# Fitting a minibinder to a histidine phosphatase family protein

How can a small helical protein cover a greasy surface while accommodating the charges around it? This site, on a histidine phosphatase family protein from Mycobacteriales, mixes leucines and aromatic rings with arginines, an aspartate and exposed backbone groups. The binder has 69 residues. Nothing here is measured in a laboratory: the structures are predicted, and each effect is judged by the prediction model's score for the interface.

Target sequence: MEKVLRVDLVSHGMTEAMRTARFPVDEPLTDAGRRAAAACGRLPAARVLTAPERRAIETAALLGLLGEADDRLRDLDAGAWRGGPLLAVPRGELYTWLTDPKFRGHGGEAVVDVIERTRDWLTDIASEGVPTIAVTHPAVIRAALLVSLDAPPKSFWRIDIPPMCVTRLNYRHDWTLHFRATV

Starting binder sequence: MTKKEDLDILLRVAKLYNMMIRFAFDAGYTAKELKEYLEENRDKYSEESYKSNMEEVKELEKEEEEKNQ

Predicted starting complex, target first:
Amino acid sequence: MEKVLRVDLVSHGMTEAMRTARFPVDEPLTDAGRRAAAACGRLPAARVLTAPERRAIETAALLGLLGEADDRLRDLDAGAWRGGPLLAVPRGELYTWLTDPKFRGHGGEAVVDVIERTRDWLTDIASEGVPTIAVTHPAVIRAALLVSLDAPPKSFWRIDIPPMCVTRLNYRHDWTLHFRATV
Amino acid sequence: MTKKEDLDILLRVAKLYNMMIRFAFDAGYTAKELKEYLEENRDKYSEESYKSNMEEVKELEKEEEEKNQ
């Protein structure tokens, strides 16, 4: 019986940017974010990868996960929006971002850029065949779901990834999304 | 652009970045109004997301009480 490859994607905990309605910067978790991550308990050991940002590395550490940073797991680069309040961004730019997966008007990455580097990452993970836990960002998890389901880029905006959320992907011949029963 | 359309754009972006509750509170909605919104729209949230948002509302209730002291 051929073994199924398991990949768990974990979203990072709460940050000050989220608490102040600002686009992210490279910052640590809040005290509340650290408590929530610590309350989840330790996860079983597997090959661990993290996004390079402090919020992902700190989340992994609080879960008892020691691993290497992988740059392809980094957050969507919001360019000129980074660190600024949501209200400071012109509404036309926000609307275009919500409707055009190729938007790069802030000078950073488009949604399609994140999808493609996440596809490359998933291809390598499948090739390596090593069960993996990756601590990363909602944007990368959304991208991984789209790749796994062969969904169009516009579906990016239809996926809800709260902090400290675990998303399981399985691979045998293709990627599949698996929901974990909690009862 | 209408005021309603403007708010919808802001809330959609805020939801994607997990800052919707804080954003709405800073825009002038009370913690009670946000609690009612979450309860009325419970079906639109995963269990994990609902719990996370409700914890944020509880923190806002404390902020409101401290302001009113």
């Amino acid at each position: 019986m051929e073994k199924v490859l398991r990949v768990d994607l974990v979203s990072h905990g709460m940050t000050e940017a989220m608490r102040t309605a600002r686009f992210p910067v490279d910052e640590p978790l809040t005290d509340a974010g650290r408590r929530a991550a610590a309350a989840c308990g330790r996860l079983p050991a597997a090959r661990v990868l993290t996004a390079p940002e402090r919020r992902a590395i700190e989340t992994a550490a609080l879960l008892g996960l020691l691993g290497e940073a992988d740059d392809r797991l980094r957050d969507l680069d919001a360019g000129a929006w980074r660190g600024g309040p949501l209200l400071a961004v012109p509404r036309g730019e926000l609307y275009t971002w919500l409707t055009d997966p190729k938007f790069r008007g802030h000078g950073g990455e488009a949604v399609v850029d994140v999808i493609e580097r996440t596809r490359d990452w998933l291809t390598d993970i499948a090739s390596e065949g090593v069960p993996t836990i990756a601590v990363t960002h909602p944007a990368v998890i959304r991208a991984a779901l789209l790749v796994s389901l062969d969904a169009p880029p516009k579906s990016f905006w239809r996926i809800d990834i709260p902090p400290m959320c675990v998303t399981r992907l399985n691979y045998r011949h293709d990627w599949t999304l698996h929901f974990r029963a909690t009862v | 652009m209408t005021k309603k359309e403007d708010l919808d754009i802001l809330l959609r972006v805020a939801k994607l970045y997990n800052m919707m509750i804080r954003f709405a509170f800073d825009a002038g909605y009370t913690a009670k109004e946000l609690k009612e919104y979450l309860e009325e729209n419970r079906d639109k949230y995963s269990e994990e997301s609902y719990k996370s948002n409700m914890e944020e509302v509880k923190e806002l209730e404390k902020e409101e009480e401290e302001k009113n002291q």

Each trial changes the working design, the best so far, and is compared with it. Changed positions always belong to the binder.

## Helix 1 and the target's aromatic residues

Trial 1. What does Y17V do at the end of helix 1?

Result: The variant is far inferior by the score and is dropped. Y17 lies against target F23, P24 and W97; with valine, the model cannot place the binder reliably. A short, branched side chain probably cannot span what the flat ring covers.

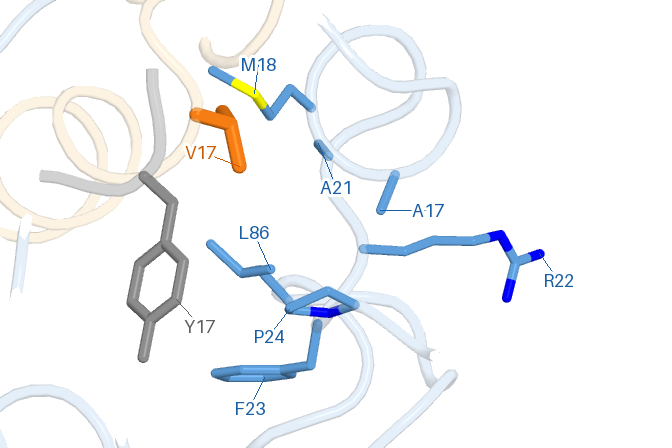
Y17V near target F23 and P24, with the old side chain gray, the new one orange and target residues blue. In every panel, a dashed line is a polar contact in that particular model; the text counts only contacts that most of the models share.

Trial 2. How does L16F/E56K fare?

Result: By the score it is much inferior, and no dependable complex emerges. L16 sits among target W97, R142 and W157, while E56 in helix 4 touches target M14. Crowding by phenylalanine or the charge reversal could be responsible. Neither change is kept.

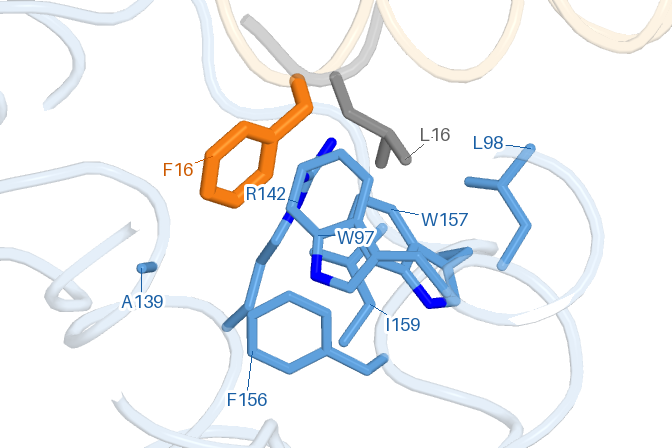
L16F among target W97, R142 and W157.

Trial 3. What happens with R12L?

Result: This change is also far inferior and is discarded. R12 rests against target L98, so leucine might seem a natural match, yet the binder's placement becomes uncertain. That contact does not explain the loss; arginine's length or charge may matter.

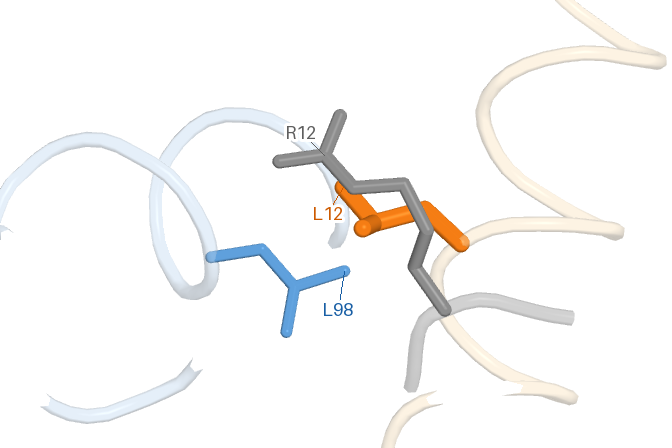
R12L beside target L98.

## The N-terminus and the target's leucine patch

Trial 4. What comes of M1Q/F23L, at the N-terminus and in helix 2?

Result: The pair is far superior by the score and becomes the working design. M1 touches target R91, whereas Q1 has no lasting partner. L23 meets target A21, L86 and L87, as phenylalanine did.

Elsewhere, binder M20 gains a backbone hydrogen bond with target M18 and binder A27 reaches target L87. Binder D6 loses its salt bridge to target R91, and binder R22 its hydrogen bond to the backbone of target R19. This trial alone cannot credit either change.

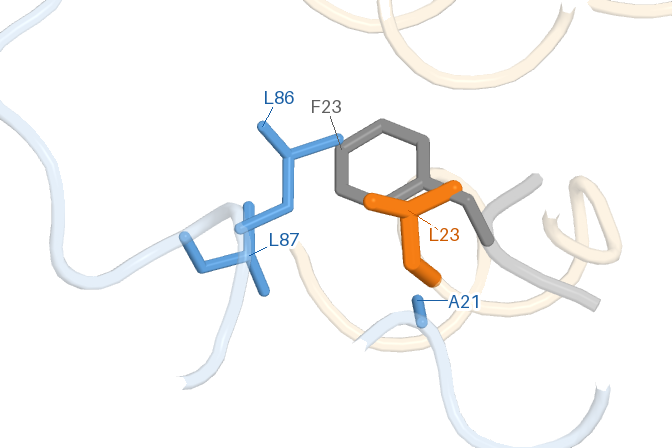
F23L beside target A21, L86 and L87.

Trial 5. How does L10Y/S49N compare?

Result: The score rates it far inferior, so both changes are dropped. Y10 retains leucine's contacts with target L86, L87 and R91, adds L94, and hydrogen-bonds to the backbone of V89 and R91. In helix 4, N49 loses serine's hydrogen bond to target D160, and binder S46 loses its bonds there too. Either site could be the cause.

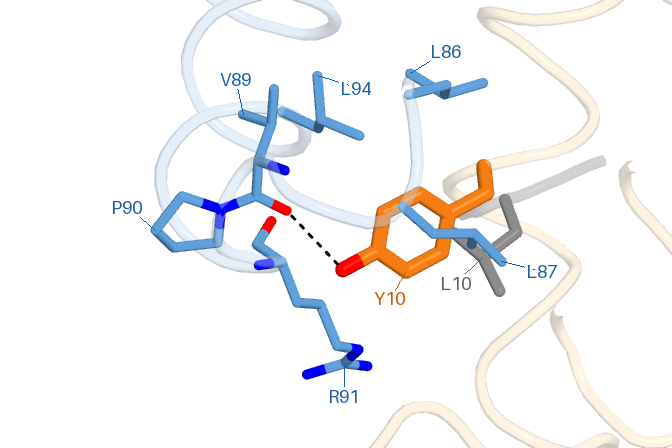
L10Y near target L86, L87, V89, R91 and L94.

Trial 6. What about Q1M, which restores the original first residue?

Result: It proves far inferior, and Q1 stays. Although glutamine has no stable target contact, replacing it leaves the complex poorly defined. This points to M1Q as the source of the gain in trial 4, for reasons the contacts do not reveal.

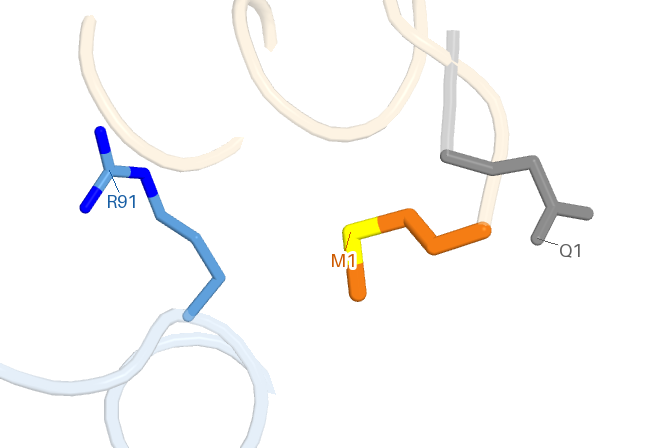
Q1M near target R91.

Trial 7. What does I9L/M19L do?

Result: Together these changes are much inferior by the score and are set aside. I9 in helix 1 contacts target R91, L94 and Y95; M19, in the following loop, contacts target A21, R22, F23 and L86. Both replacements remain hydrophobic, yet no reliable arrangement is predicted. Shape may matter at either position.

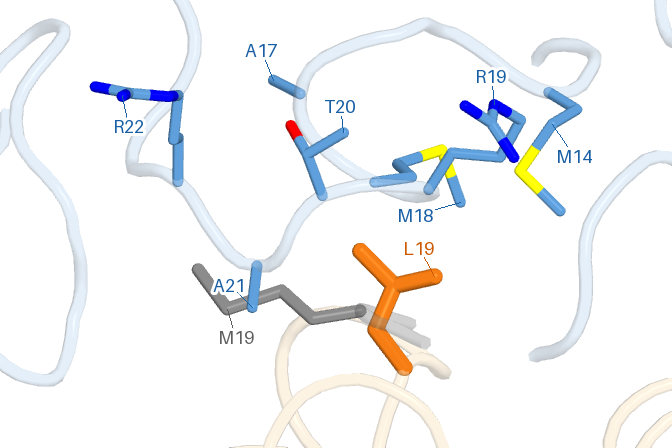
M19L near target M18, A21 and R22.

Trial 8. How does D6E fare in helix 1?

Result: The longer acid is far inferior, so D6 remains. Both side chains touch target R91, but binder M20 loses its contacts with target M18 and R19, and binder S46 loses a hydrogen bond to target D160. The added length may nudge the whole binder.

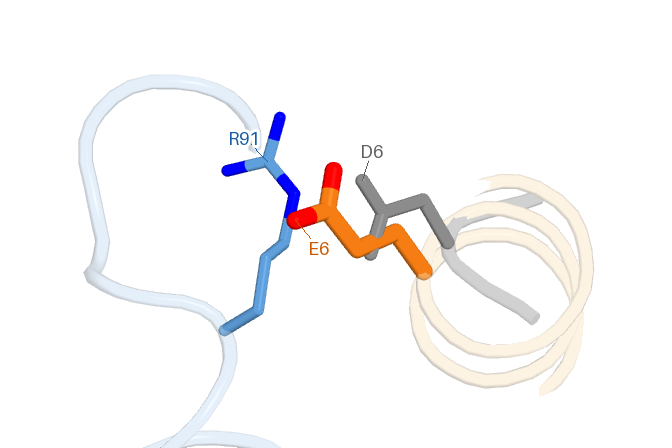
D6E beside target R91.

## The binder's loops and the adjoining helix

Trial 9. What comes of N18P/S49T?

Result: A far inferior score rules the pair out, and the binder has no trustworthy position. N18 touches target M18, P162 and P163 and hydrogen-bonds to the backbone of I161, while S49 bonds to target D160. Proline cannot donate a hydrogen bond and restricts the loop; threonine adds a branch. Their effects cannot be separated here.

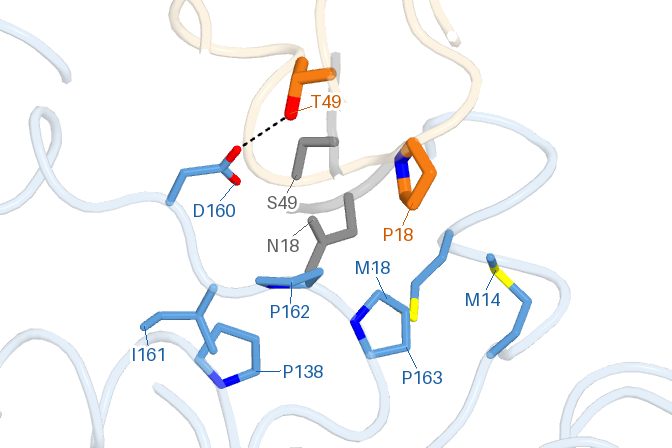
N18P/S49T near target M18, D160, I161, P162 and P163.

Trial 10. What does M19L do alone?

Result: It is far inferior by the score and is not kept. The model again cannot settle on a complex, so this change could by itself account for trial 7. Methionine's long, flexible chain probably fits among target A21, R22, F23 and L86 in a way that branched leucine cannot.

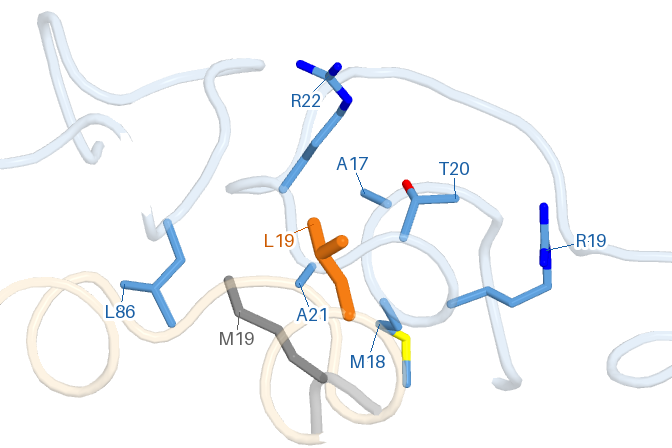
M19L laid onto the earlier design's pose, near target A21, R22 and L86.

Trial 11. What happens with L16K?

Result: The two are about level by the score, and the working design keeps L16. Lysine gives up leucine's contact with target W97 but retains W157 and the backbone hydrogen bond to R142. It adds a salt bridge to target D160 and a hydrogen bond to the backbone of W157. These polar gains may offset the lost hydrophobic contact.

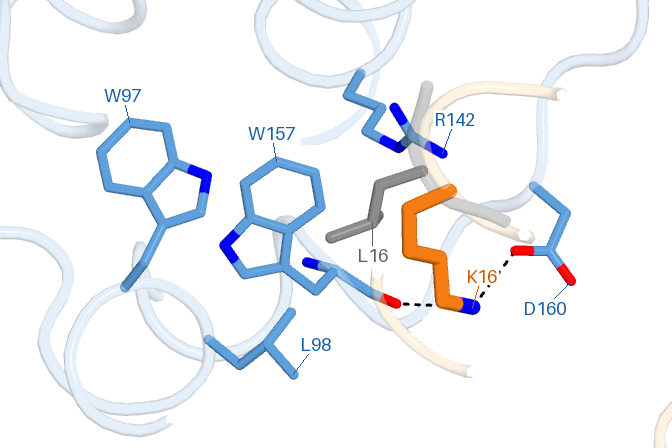
L16K among target W97, R142, W157 and D160.

Trial 12. How does V13L/N18G compare?

Result: The combination comes out far inferior and is discarded, with no credible complex predicted. V13 nestles among target F23, L86, L94, W97 and L98, where leucine may be too large. Glycine removes the side chain that N18 presents to the target loop around I161. Either could do the damage.

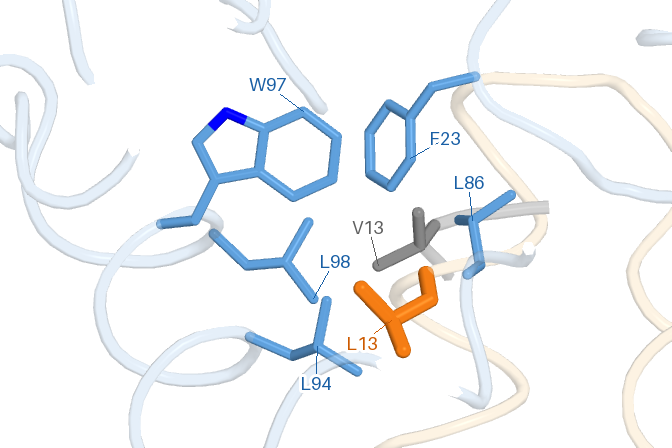
V13L among target F23, L86, L94, W97 and L98.

Trial 13. What about D6I/S46A?

Result: By the score this is much inferior, and neither change carries forward. D6 lies beside target R91, and loop residue S46 hydrogen-bonds to target D160 through both backbone and side chain. The variant lacks the acid and the hydroxyl, and its placement is uncertain. Which loss matters more is unresolved.

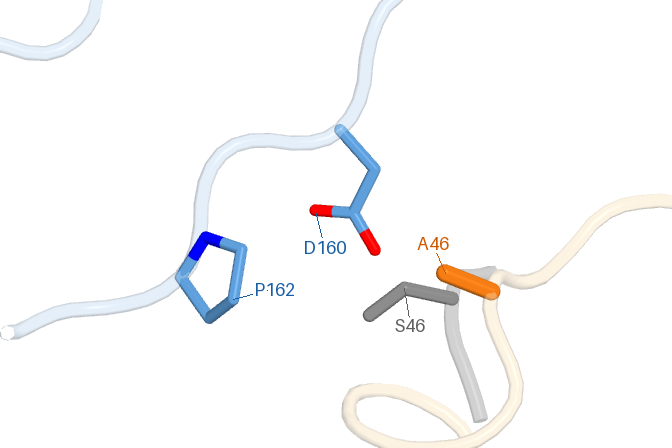
S46A laid onto the earlier design's pose, near target D160 and P162.

## The hydrophobic faces of helices 1 and 2

Trial 14. What does L10Y do alone?

Result: It is far inferior by the score, so L10 stays. Tyrosine again adds target L94 and hydrogen bonds to the backbone of V89 and R91. However, binder D6 leaves target R91, L16 leaves target W97, and M20 loses its backbone bond with target M18. The ring seems to gain local contacts at the expense of the wider fit.

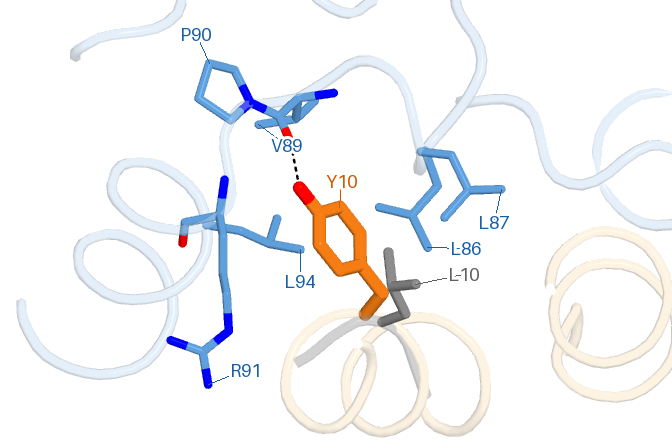
L10Y beside target L86, L87, V89, R91 and L94.

Trial 15. How does R12E/L23G fare?

Result: The score marks it far inferior, and it is dropped. E12 only grazes target L98. G23 loses target L86 and scarcely reaches A21 and L87, while binder S46 and S49 lose their bonds to target D160. The charge reversal, the lost bulk or glycine's weak preference for helices could each contribute.

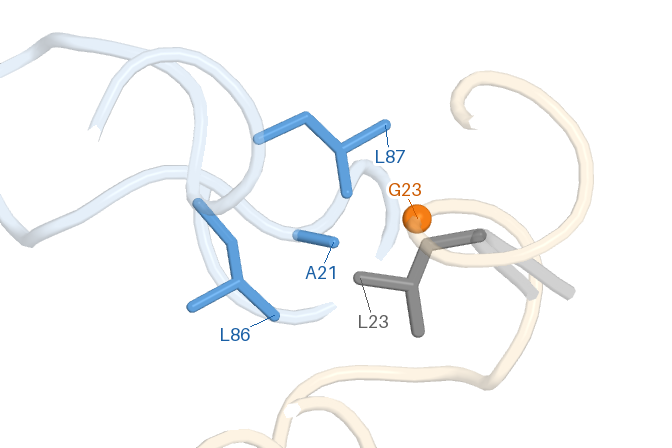
L23G near target A21, L86 and L87.

Trial 16. What comes of V13L/L16A?

Result: This pair is much inferior and is not adopted. The binder shifts, and L13 keeps target L86, L94 and L98 but loses F23 and W97. A16 retains target W157 and the backbone bond to R142 but also loses W97. Enlarging one side chain evidently does not compensate for shrinking its neighbour.

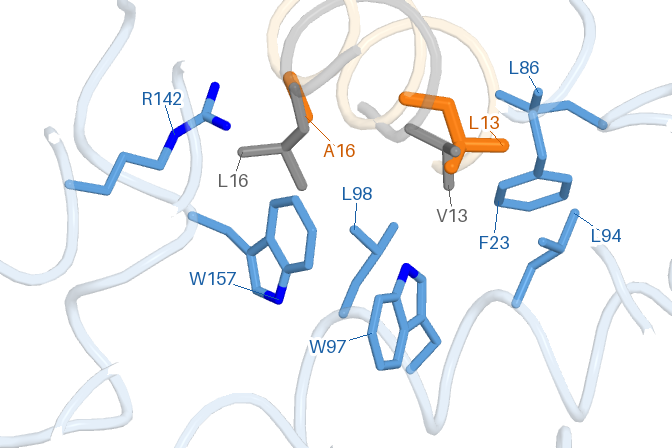
V13L/L16A near target F23, L86, L94, W97, R142 and W157.

Trial 17. What happens with L23F, which restores the original residue?

Result: Phenylalanine is superior by the score and enters the working design. It meets the same target A21, L86 and L87 as leucine, and binder E48 gains contact with target P162. The broader ring may cover this patch more fully. F23L therefore appears to have been a cost that M1Q outweighed in trial 4.

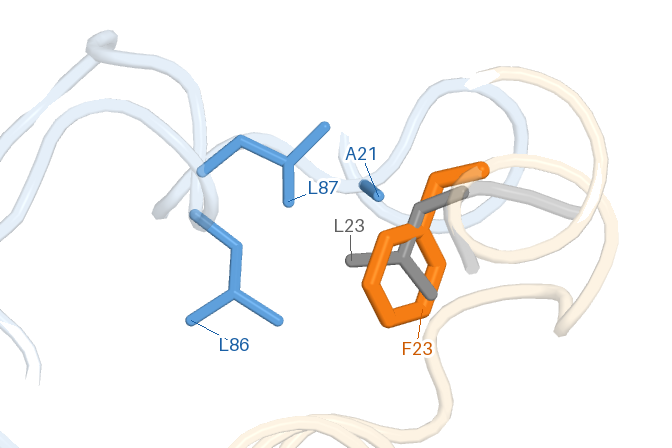
L23F against target A21, L86 and L87.

Trial 18. How does L10A/E48P compare?

Result: The variant is far inferior by the score and is discarded. A10 loses target L87 and only brushes L86 and R91, while P48 hardly reaches target P162. Alanine may leave a gap and proline may distort helix 4, but neither is tested alone.

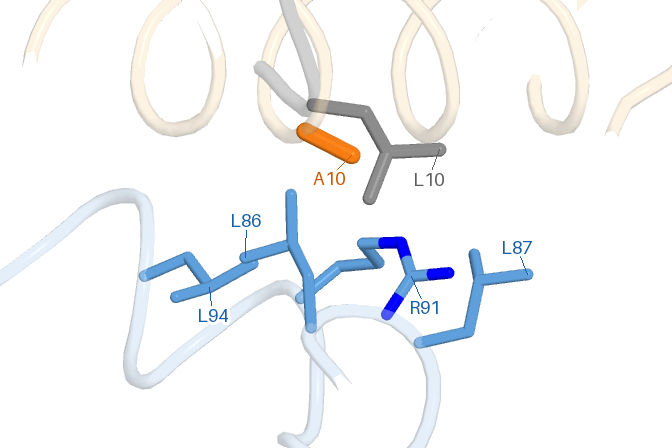
L10A near target L86, L87, R91 and L94.

## The whole interface

The best design comes from trial 17 and differs from the start only by M1Q. It is far superior to the start by the score, and its interface is predicted with confidence, though real binding is untested.

Final binder sequence: QTKKEDLDILLRVAKLYNMMIRFAFDAGYTAKELKEYLEENRDKYSEESYKSNMEEVKELEKEEEEKNQ

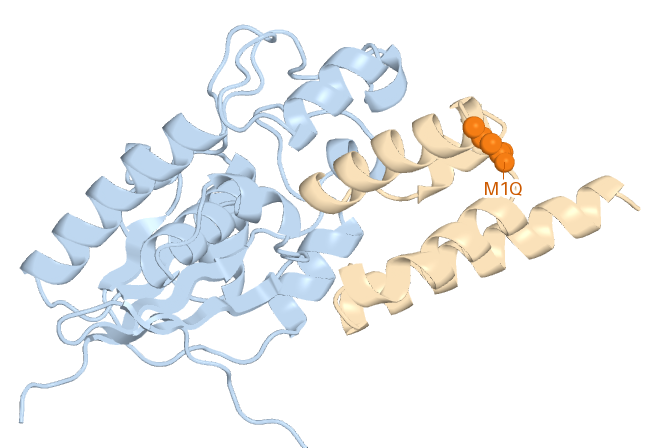
The final complex, with the target pale blue, the binder pale orange and the changed side chain, Q1, as orange spheres.

What does this target want from a binder? The predictions favor a closely fitted hydrophobic face: L10 against target L86 and L87, Y17 against target F23, P24 and W97, flexible M19 beside target A21 and L86, and phenylalanine over leucine at binder position 23. Position 16 accepts leucine or a lysine that reaches target D160. At the edges, the predictions favor D6 beside target R91, R12 beside target L98, and glutamine over methionine at position 1.

The modelled interface also uses I9 and compact V13 on the hydrophobic face, N18 bonded to the backbone of target I161, and S46 and S49 bonded to target D160. These are changed only in pairs, so their individual importance is less certain.

The predictions argue against shrinking Y17, enlarging L10 to tyrosine, or replacing R12 with leucine. Even the conservative changes D6E and M19L fare poorly, so neither similar chemistry nor extra local contacts guarantees a better predicted fit.